# Side-chain substitutions in a minibinder against a histidine triad protein

A protein surface that mixes exposed hydrocarbon with carboxylates makes two demands on a binder: it must cover the nonpolar groups while leaving each charge in reach of water or a complementary partner. The site considered here, on a histidine triad nucleotide-binding protein from bacterial candidate phyla, poses this problem with isoleucines, phenylalanines and a proline interspersed with glutamates.

Target sequence: MASIFTKIISREIPAEIVYETDNLIAIKDINPKAKTHILIIPKKEIETINDLETEDREVLADLFFAAKKIASDLGISEGYKLQFNVGEKGGQEVFHIHLHLLSNI

Starting minibinder, 69 residues: NREARRRRILIRFRNEMKFARRYVEYYRERARQLPEGEEEERARLERIIQSYLAHMAESFERFLEEMRQ

The predicted pose of the binder on its target:
């Protein structure tokens, strides 16, 4: 199912893109919960963390390495939080997995 | 089960609409704050708003289709 993130990836809907590879895109959250709030989104459509399969290991690795690179590029390597919200009751709003990168420094 | 399926469809539709509405509101506020004479930027923001509204309309049509099944 095509989510709002799928349309951002395809450029049908614009967003503030801060980083992109062949396999993922990173955008600014428009309602930030910290001084820095980036959403790191795999281009592969996976709805929740509960839907991951073993072949998705590299998808996860890519997200965390992208977070490391983005944090370095922004000068916040000394402190940031990485977070998934899983399912509606875990606060997930868009059912396309995405890693939150948050920092107040 | 059909009841569980329909509940999932409703929750995902509601959340998708809520998320898209935040973008519409964000860009509408940006447009309201533009200085006079920024016609190119205002037009750009309006096109962005229309793309999110179109997504919301498409999501509603998909919701109706899924609920018929």
């Amino acid at each position: 199912m095509a989510s709002i993130f799928t349309k951002i990836i395809s450029r049908e809907i614009p967003a503030e893109i801060v980083y992109e590879t062949d396999n993922l895109i990173a955008i600014k959250d428009i309602n930030p919960k910290a001084k820095t709030h980036i959403l790191i989104i795999p281009k592969k459509e996976i709805e929740t963390i509960n839907d991951l399969e073993t072949e998705d290991r590299e998808v996860l690795a890519d997200l965390f390495f992208a977070a490391k690179k983005i944090a370095s590029d922004l000068g916040i390597s000394e402190g940031y939080k990485l977070q998934f919200n899983v399912g509606e009751k875990g606060g997930q709003e868009v059912f396309h997995i995405h890693l939150h990168l948050l920092s107040n420094i | 089960n059909r009841e569980a399926r329909r509940r999932r469809i409703l929750i995902r539709f509601r959340n998708e609409m809520k998320f898209a509405r935040r973008y519409v509101e964000y860009y509408r506020e940006r447009a309201r704050q533009l200085p006079e004479g920024e016609e190119e930027e205002r037009a750009r923001l309006e096109r962005i708003i229309q793309s999110y509204l179109a997504h919301m309309a498409e999501s509603f049509e998909r919701f109706l289709e899924e609920m018929r099944q």

Two binder helices form the starting interface. In the first, Phe19 rests against target Ile4, Phe5 and Val94, while basic side chains pair with target Glu47, Glu88 and Glu93. The second lies along the target's N-terminal region, from Met1 to Pro14. All structures and binding outcomes here come from a structure prediction model, not from measurement. Each candidate is compared with the template, the best design at that point, and every substitution is in the binder.

## Arg62→Asp

Arg62→Asp, in the second helix, is predicted to stabilize the complex and is carried forward. Both side chains touch target Met1, so the benefit may come from removing positive charge near the target's amino terminus. Binder Asn15 also gains a hydrogen bond to the backbone of target Glu93.

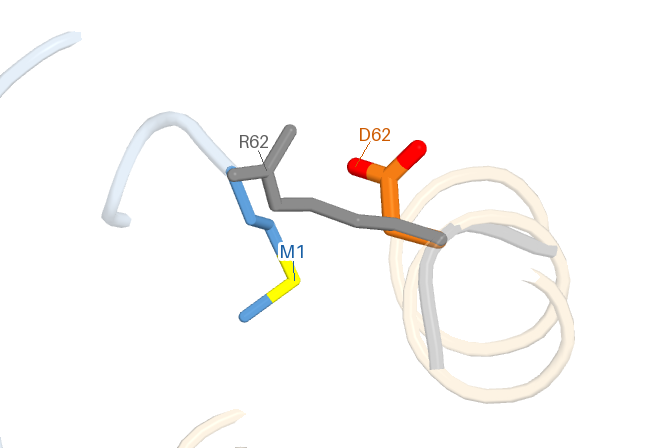
Arg62→Asp beside target Met1, with the old side chain gray, the new one orange and target residues blue. Throughout, dashed lines are the polar contacts of just the one model drawn; some don't hold up in repeat predictions, and the text doesn't count them.

## Arg12→Lys + Ser51→Leu

With Arg12→Lys + Ser51→Leu, the candidate is predicted to bind more tightly and becomes the template. In the first helix, lysine preserves the salt bridge to target Glu47 and the contact with Phe95, and additionally lies against Glu47. Position 51 only grazes target Glu12, Ile13 and Pro14, before and after. Lysine may fit better, but the two contributions cannot be separated.

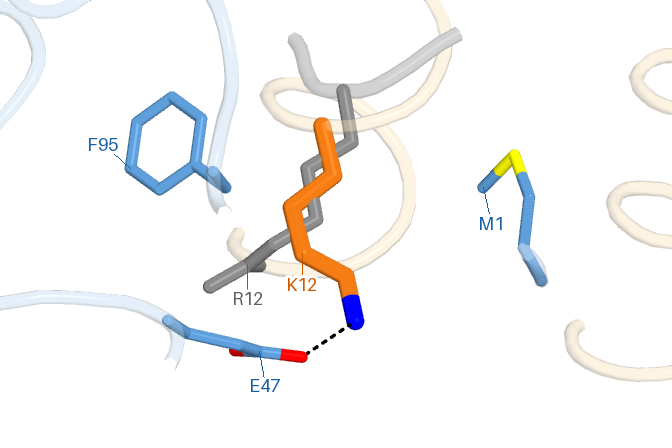
Arg12→Lys with target Met1, Glu47 and Phe95.

## Glu16→Phe

Glu16→Phe leaves predicted binding essentially unchanged and is not retained. The ring keeps contact with target Ser3 and Ile4 and reaches Lys7, but cannot reproduce glutamate's hydrogen bond to the Ile4 backbone. Added packing plausibly offsets the lost bond.

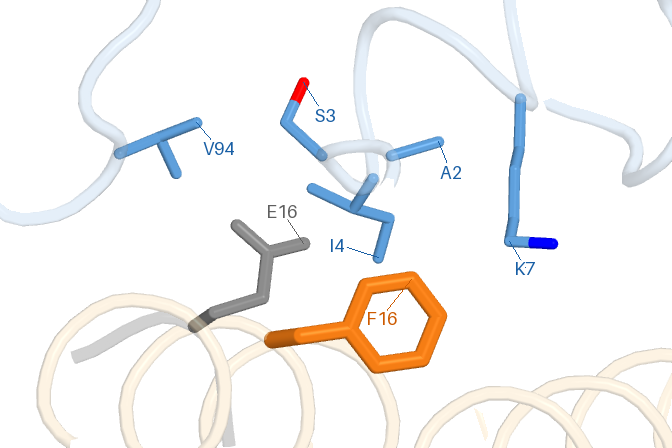
Glu16→Phe near target Ser3, Ile4 and Lys7.

## Arg8→Lys + Glu16→Gln

Arg8→Lys + Glu16→Gln is predicted to impair binding, and the template stands. Although both substitutions are conservative, Lys8 loses arginine's salt bridges to target Glu47 and Asp51, while Gln16 leaves target Ser3 and Ile4 for Met1 and the Ala2 backbone. Either disruption could be responsible.

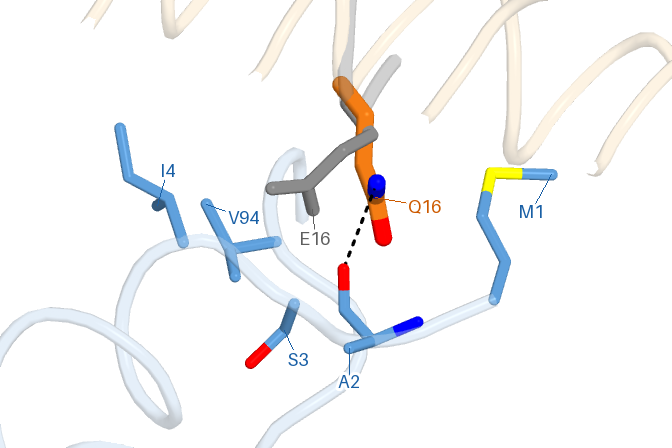
Glu16→Gln with target Met1, Ala2, Ser3 and Ile4.

## Lys12→Glu

The charge reversal Lys12→Glu is predicted to destabilize the complex and is discarded. Contact with target Phe95 survives, but the salt bridge to target Glu47 gives way to two neighboring carboxylates, whose repulsion is the likely cost.

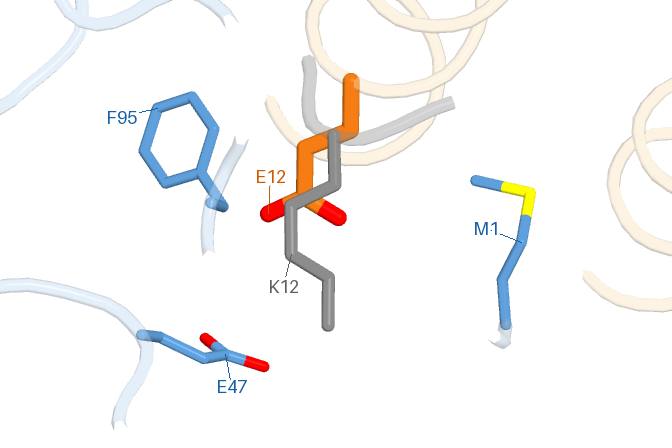
Lys12→Glu beside target Glu47 and Phe95.

## Ile48→Ala

The Ile48→Ala candidate is expected to be a stronger binder and takes over as template. Alanine still meets target Pro14 from the second helix. Elsewhere, binder Arg7 and Lys18 gain salt bridges to target Glu88 and Glu93, respectively, although some packing is lost. The smaller side chain may let the helices settle more favorably.

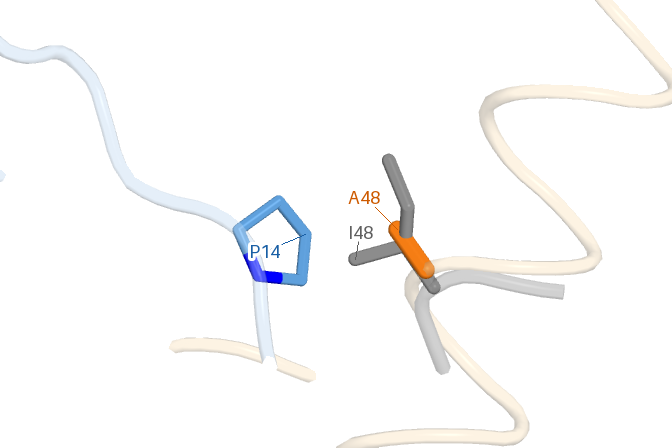
Ile48→Ala against target Pro14.

## Asn15→Gly + His55→Phe

Asn15→Gly + His55→Phe is predicted to improve binding, and both substitutions enter the template. Phe55 gives up histidine's hydrogen bond to target Lys7 but lies against Met1 and Ile4 as well as Lys7, whose hydrocarbon portions suit a nonpolar ring. Gly15 loses the hydrogen bond to the target Glu93 backbone and scarcely reaches the surface. Broader nonpolar contact may outweigh the lost bonds, though neither substitution is tested alone.

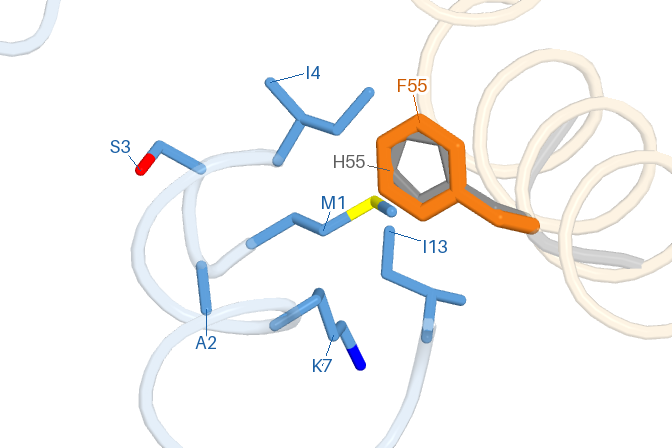
His55→Phe among target Met1, Ile4, Lys7 and Ile13.

## Arg21→Gln + Tyr23→Thr

Predicted binding holds steady with Arg21→Gln + Tyr23→Thr, so the template is unchanged. Position 21 makes no lasting target contact in either form. Tyr23 covers target Ala15 and Ile30, whereas threonine merely brushes Ile30, suggesting that this ring is dispensable.

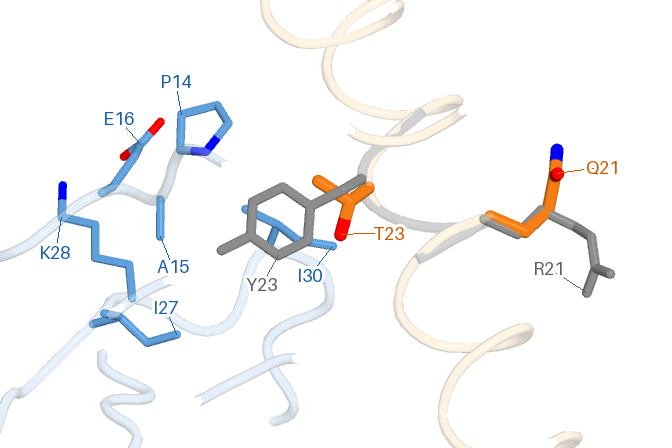
Arg21→Gln + Tyr23→Thr with target Ala15, Glu16 and Ile30.

## Arg8→Gly

Arg8→Gly has no appreciable effect on predicted binding and is set aside. In the current template, Arg8 no longer holds its earlier salt bridges, so removing the side chain sacrifices no persistent target contact.

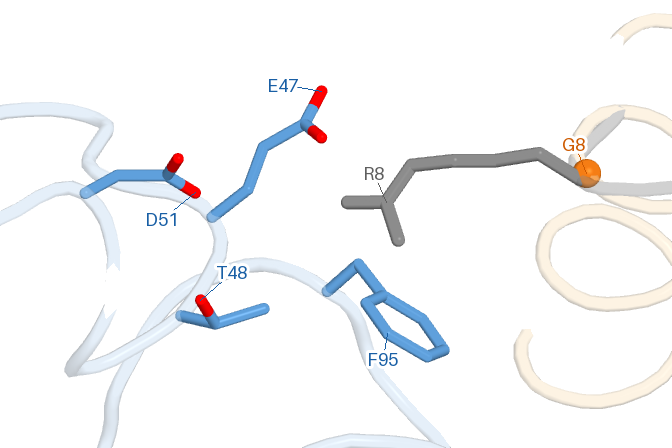
Arg8→Gly with target Glu47, Thr48, Asp51 and Phe95.

## Tyr23→Phe + Tyr27→Leu

The candidate carrying Tyr23→Phe + Tyr27→Leu is predicted to bind more weakly and is dropped. Phe23 still covers target Ala15 and Ile30, but Leu27 loses tyrosine's contact with target Pro14. Nearby in the first helix, binder Tyr26 stops packing against target Glu16, and binder Arg30 loses its salt bridge to that residue.

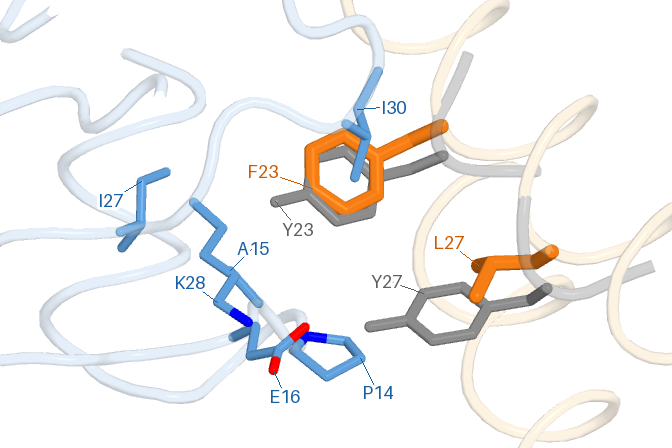
Tyr23→Phe + Tyr27→Leu near target Pro14, Ala15, Glu16 and Ile30.

## Tyr23→Phe

Alone, Tyr23→Phe is predicted to bind about as tightly as the template, which stays in place. The ring meets target Ala15 and Ile30 with or without its hydroxyl. This implicates Tyr27→Leu in the preceding decline, perhaps because leucine is too short to reach target Pro14.

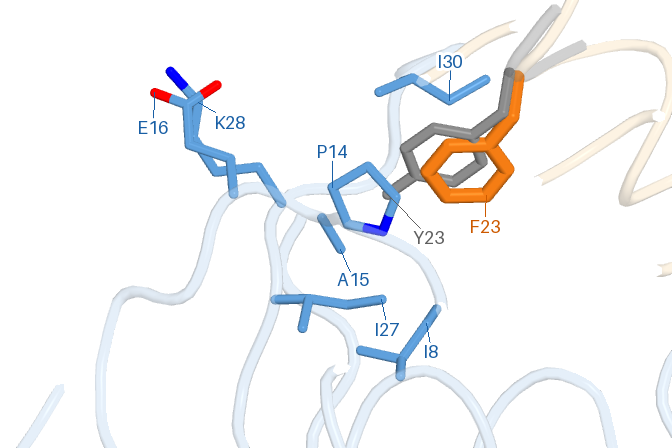
Tyr23→Phe beside target Ala15 and Ile30.

## Tyr23→Gln + Arg30→Gln

Tyr23→Gln + Arg30→Gln is predicted neither to stabilize nor to destabilize the complex, and is not adopted. Gln23 keeps target Ile30 but releases Ala15, and Gln30 forfeits the salt bridge to target Glu16. That bridge apparently adds little, as is common for ion pairs exposed to water.

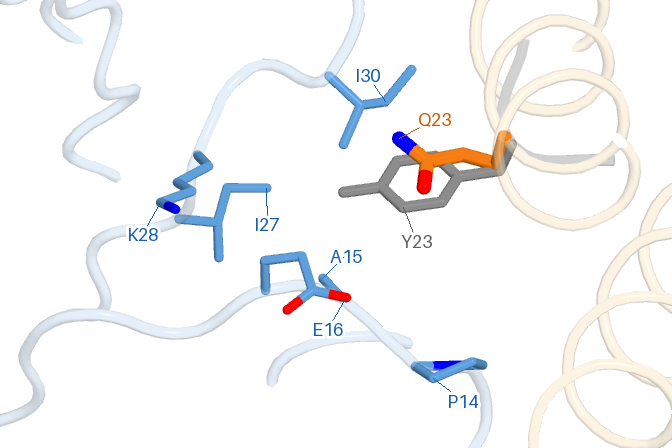
Tyr23→Gln with target Ala15, Glu16 and Ile30.

## Glu58→Asp

Glu58→Asp yields a candidate expected to be an equivalent binder, leaving the template as it is. Glutamate here only skims target Met1 and Lys7, so little is lost when the shorter aspartate falls out of contact.

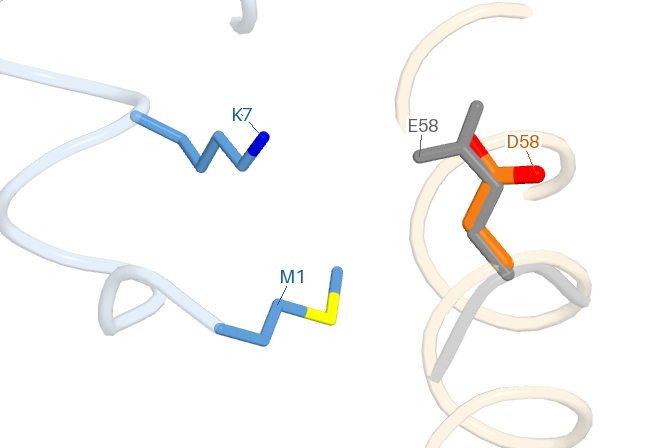
Glu58→Asp near target Met1 and Lys7.

## Glu66→Arg

Glu66→Arg, near the end of the second helix, is neutral for predicted binding and is not kept. Neither side chain engages the target consistently. Binder Tyr23 and Tyr27 gain hydrogen bonds to target Glu16 while the second helix loses contacts with target Met1, shifts that may cancel.

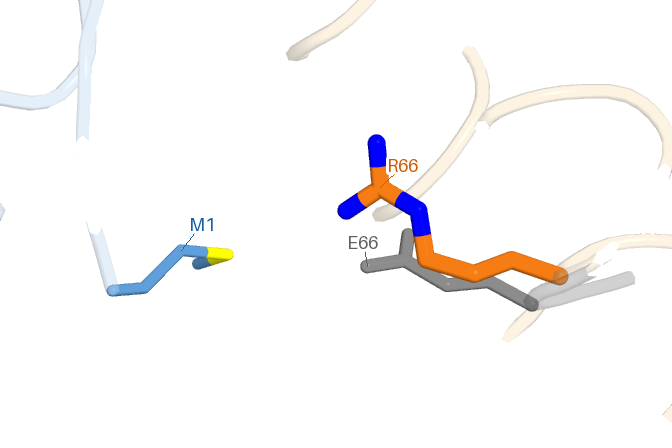
Glu66→Arg shown with target Met1.

## Gly15→Asn + Tyr23→Asn

Gly15→Asn + Tyr23→Asn is expected to give a weaker binder and is rejected. Asn15 recovers its hydrogen bond to the target Glu93 backbone, and Asn23 retains target Ile30 but not Ala15. However, binder Ile11 and Lys12 both leave target Phe95, and Lys12 loses its bridge to target Glu47. Since other replacements at position 23 are tolerated, added bulk at 15 may displace this part of the helix, although Asn23 cannot be excluded.

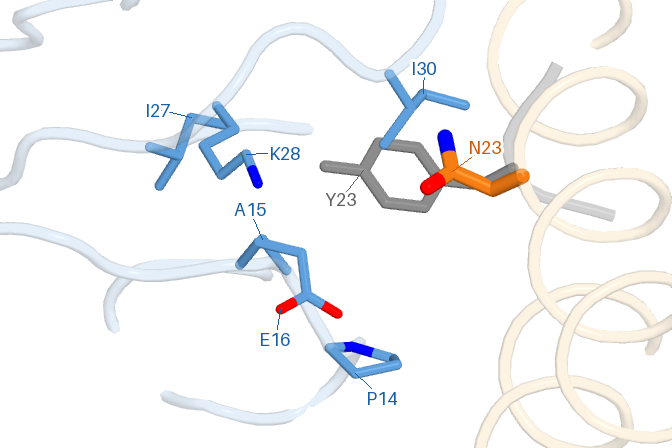
Tyr23→Asn near target Ala15 and Ile30.

## Ile11→Asn + Glu58→Leu

With Ile11→Asn + Glu58→Leu, predicted affinity stays level and the template remains. Asn11 still touches target Glu88 and adds a hydrogen bond to it, possibly compensating for lost contact with target Phe95. Leu58 remains peripheral, just brushing target Met1.

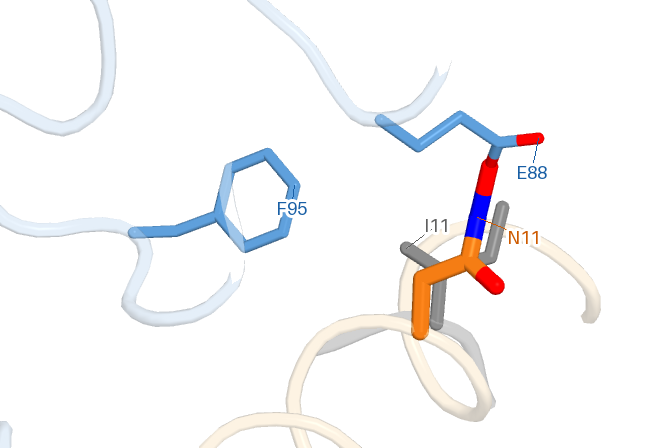
Ile11→Asn with target Glu88 and Phe95.

## Ile11→Trp + Asp62→Asn

Ile11→Trp + Asp62→Asn is predicted to leave binding much the same and is not carried forward. Tryptophan meets target Glu88 and Phe95, as isoleucine does, and Asn62 stays against target Met1. Unless the effects cancel, neither extra bulk at 11 nor negative charge at 62 seems important.

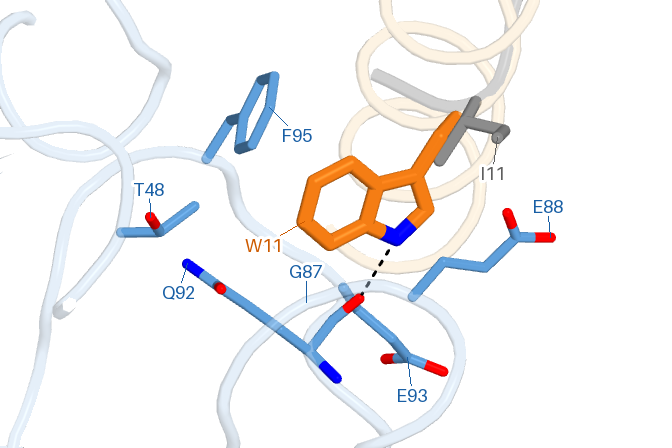
Ile11→Trp beside target Glu88, Gln92 and Phe95.

## Tyr23→Gln + Phe63→Leu

The Tyr23→Gln + Phe63→Leu candidate is expected to bind comparably to the template and does not replace it. Glutamine again keeps target Ile30 while losing Ala15, and position 63 has no sustained target contact with either side chain.

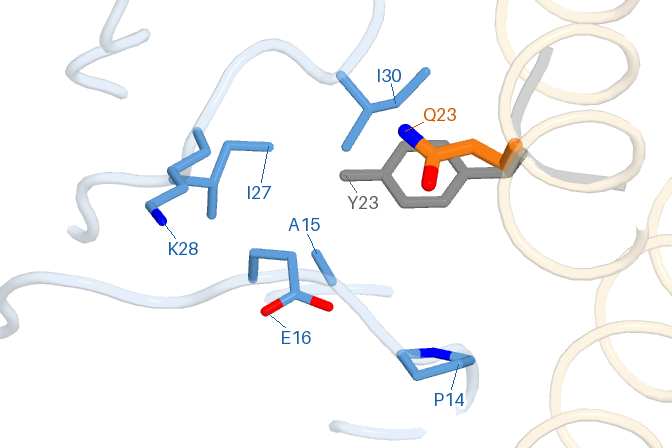
Tyr23→Gln alongside target Ala15 and Ile30.

## The resulting design and what the predictions favor

The best design combines Arg12→Lys + Asn15→Gly + Ile48→Ala + Ser51→Leu + His55→Phe + Arg62→Asp, and is predicted to bind far more tightly than the starting minibinder, with a confidently modelled interface.

Final sequence: NREARRRRILIKFRGEMKFARRYVEYYRERARQLPEGEEEERARLERAIQLYLAFMAESFEDFLEEMRQ

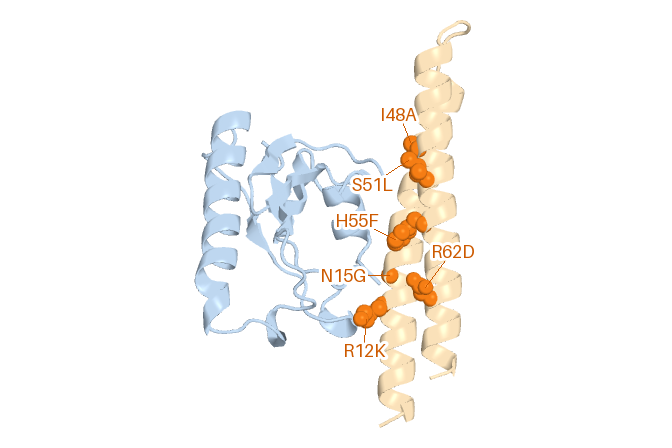
The final complex, with the target pale blue, the binder pale orange and side chains that differ from the start as orange spheres.

The predictions favor aromatic cover for the target's nonpolar surface. Binder Phe19 meets target Ile4, Phe5, Leu39 and Val94, binder Phe55 covers target Met1, Ile4 and Lys7, and binder Tyr27 and Tyr52 lie against target Pro14, where alanine is preferred to isoleucine at binder position 48. Phe19 and Tyr52 are never varied, so their importance is inferred from contacts alone.

Around this core, the favored design places positive charge opposite carboxylates: Lys12 pairs with target Glu47, and the untested Lys18 and Arg22 with target Glu93. Binder position 16 can hold target Ser3 and Ile4 with either glutamate or phenylalanine. Aspartate is preferred to arginine at 62, and glycine appears preferable to asparagine at 15, though only paired substitutions support this. Binder positions 11, 23 and 58 accept varied chemistry. The predictions argue against an acid at 12, against shortening Tyr27 to leucine, and against gaining a local hydrogen bond at the expense of the contacts with target Glu47 and Phe95.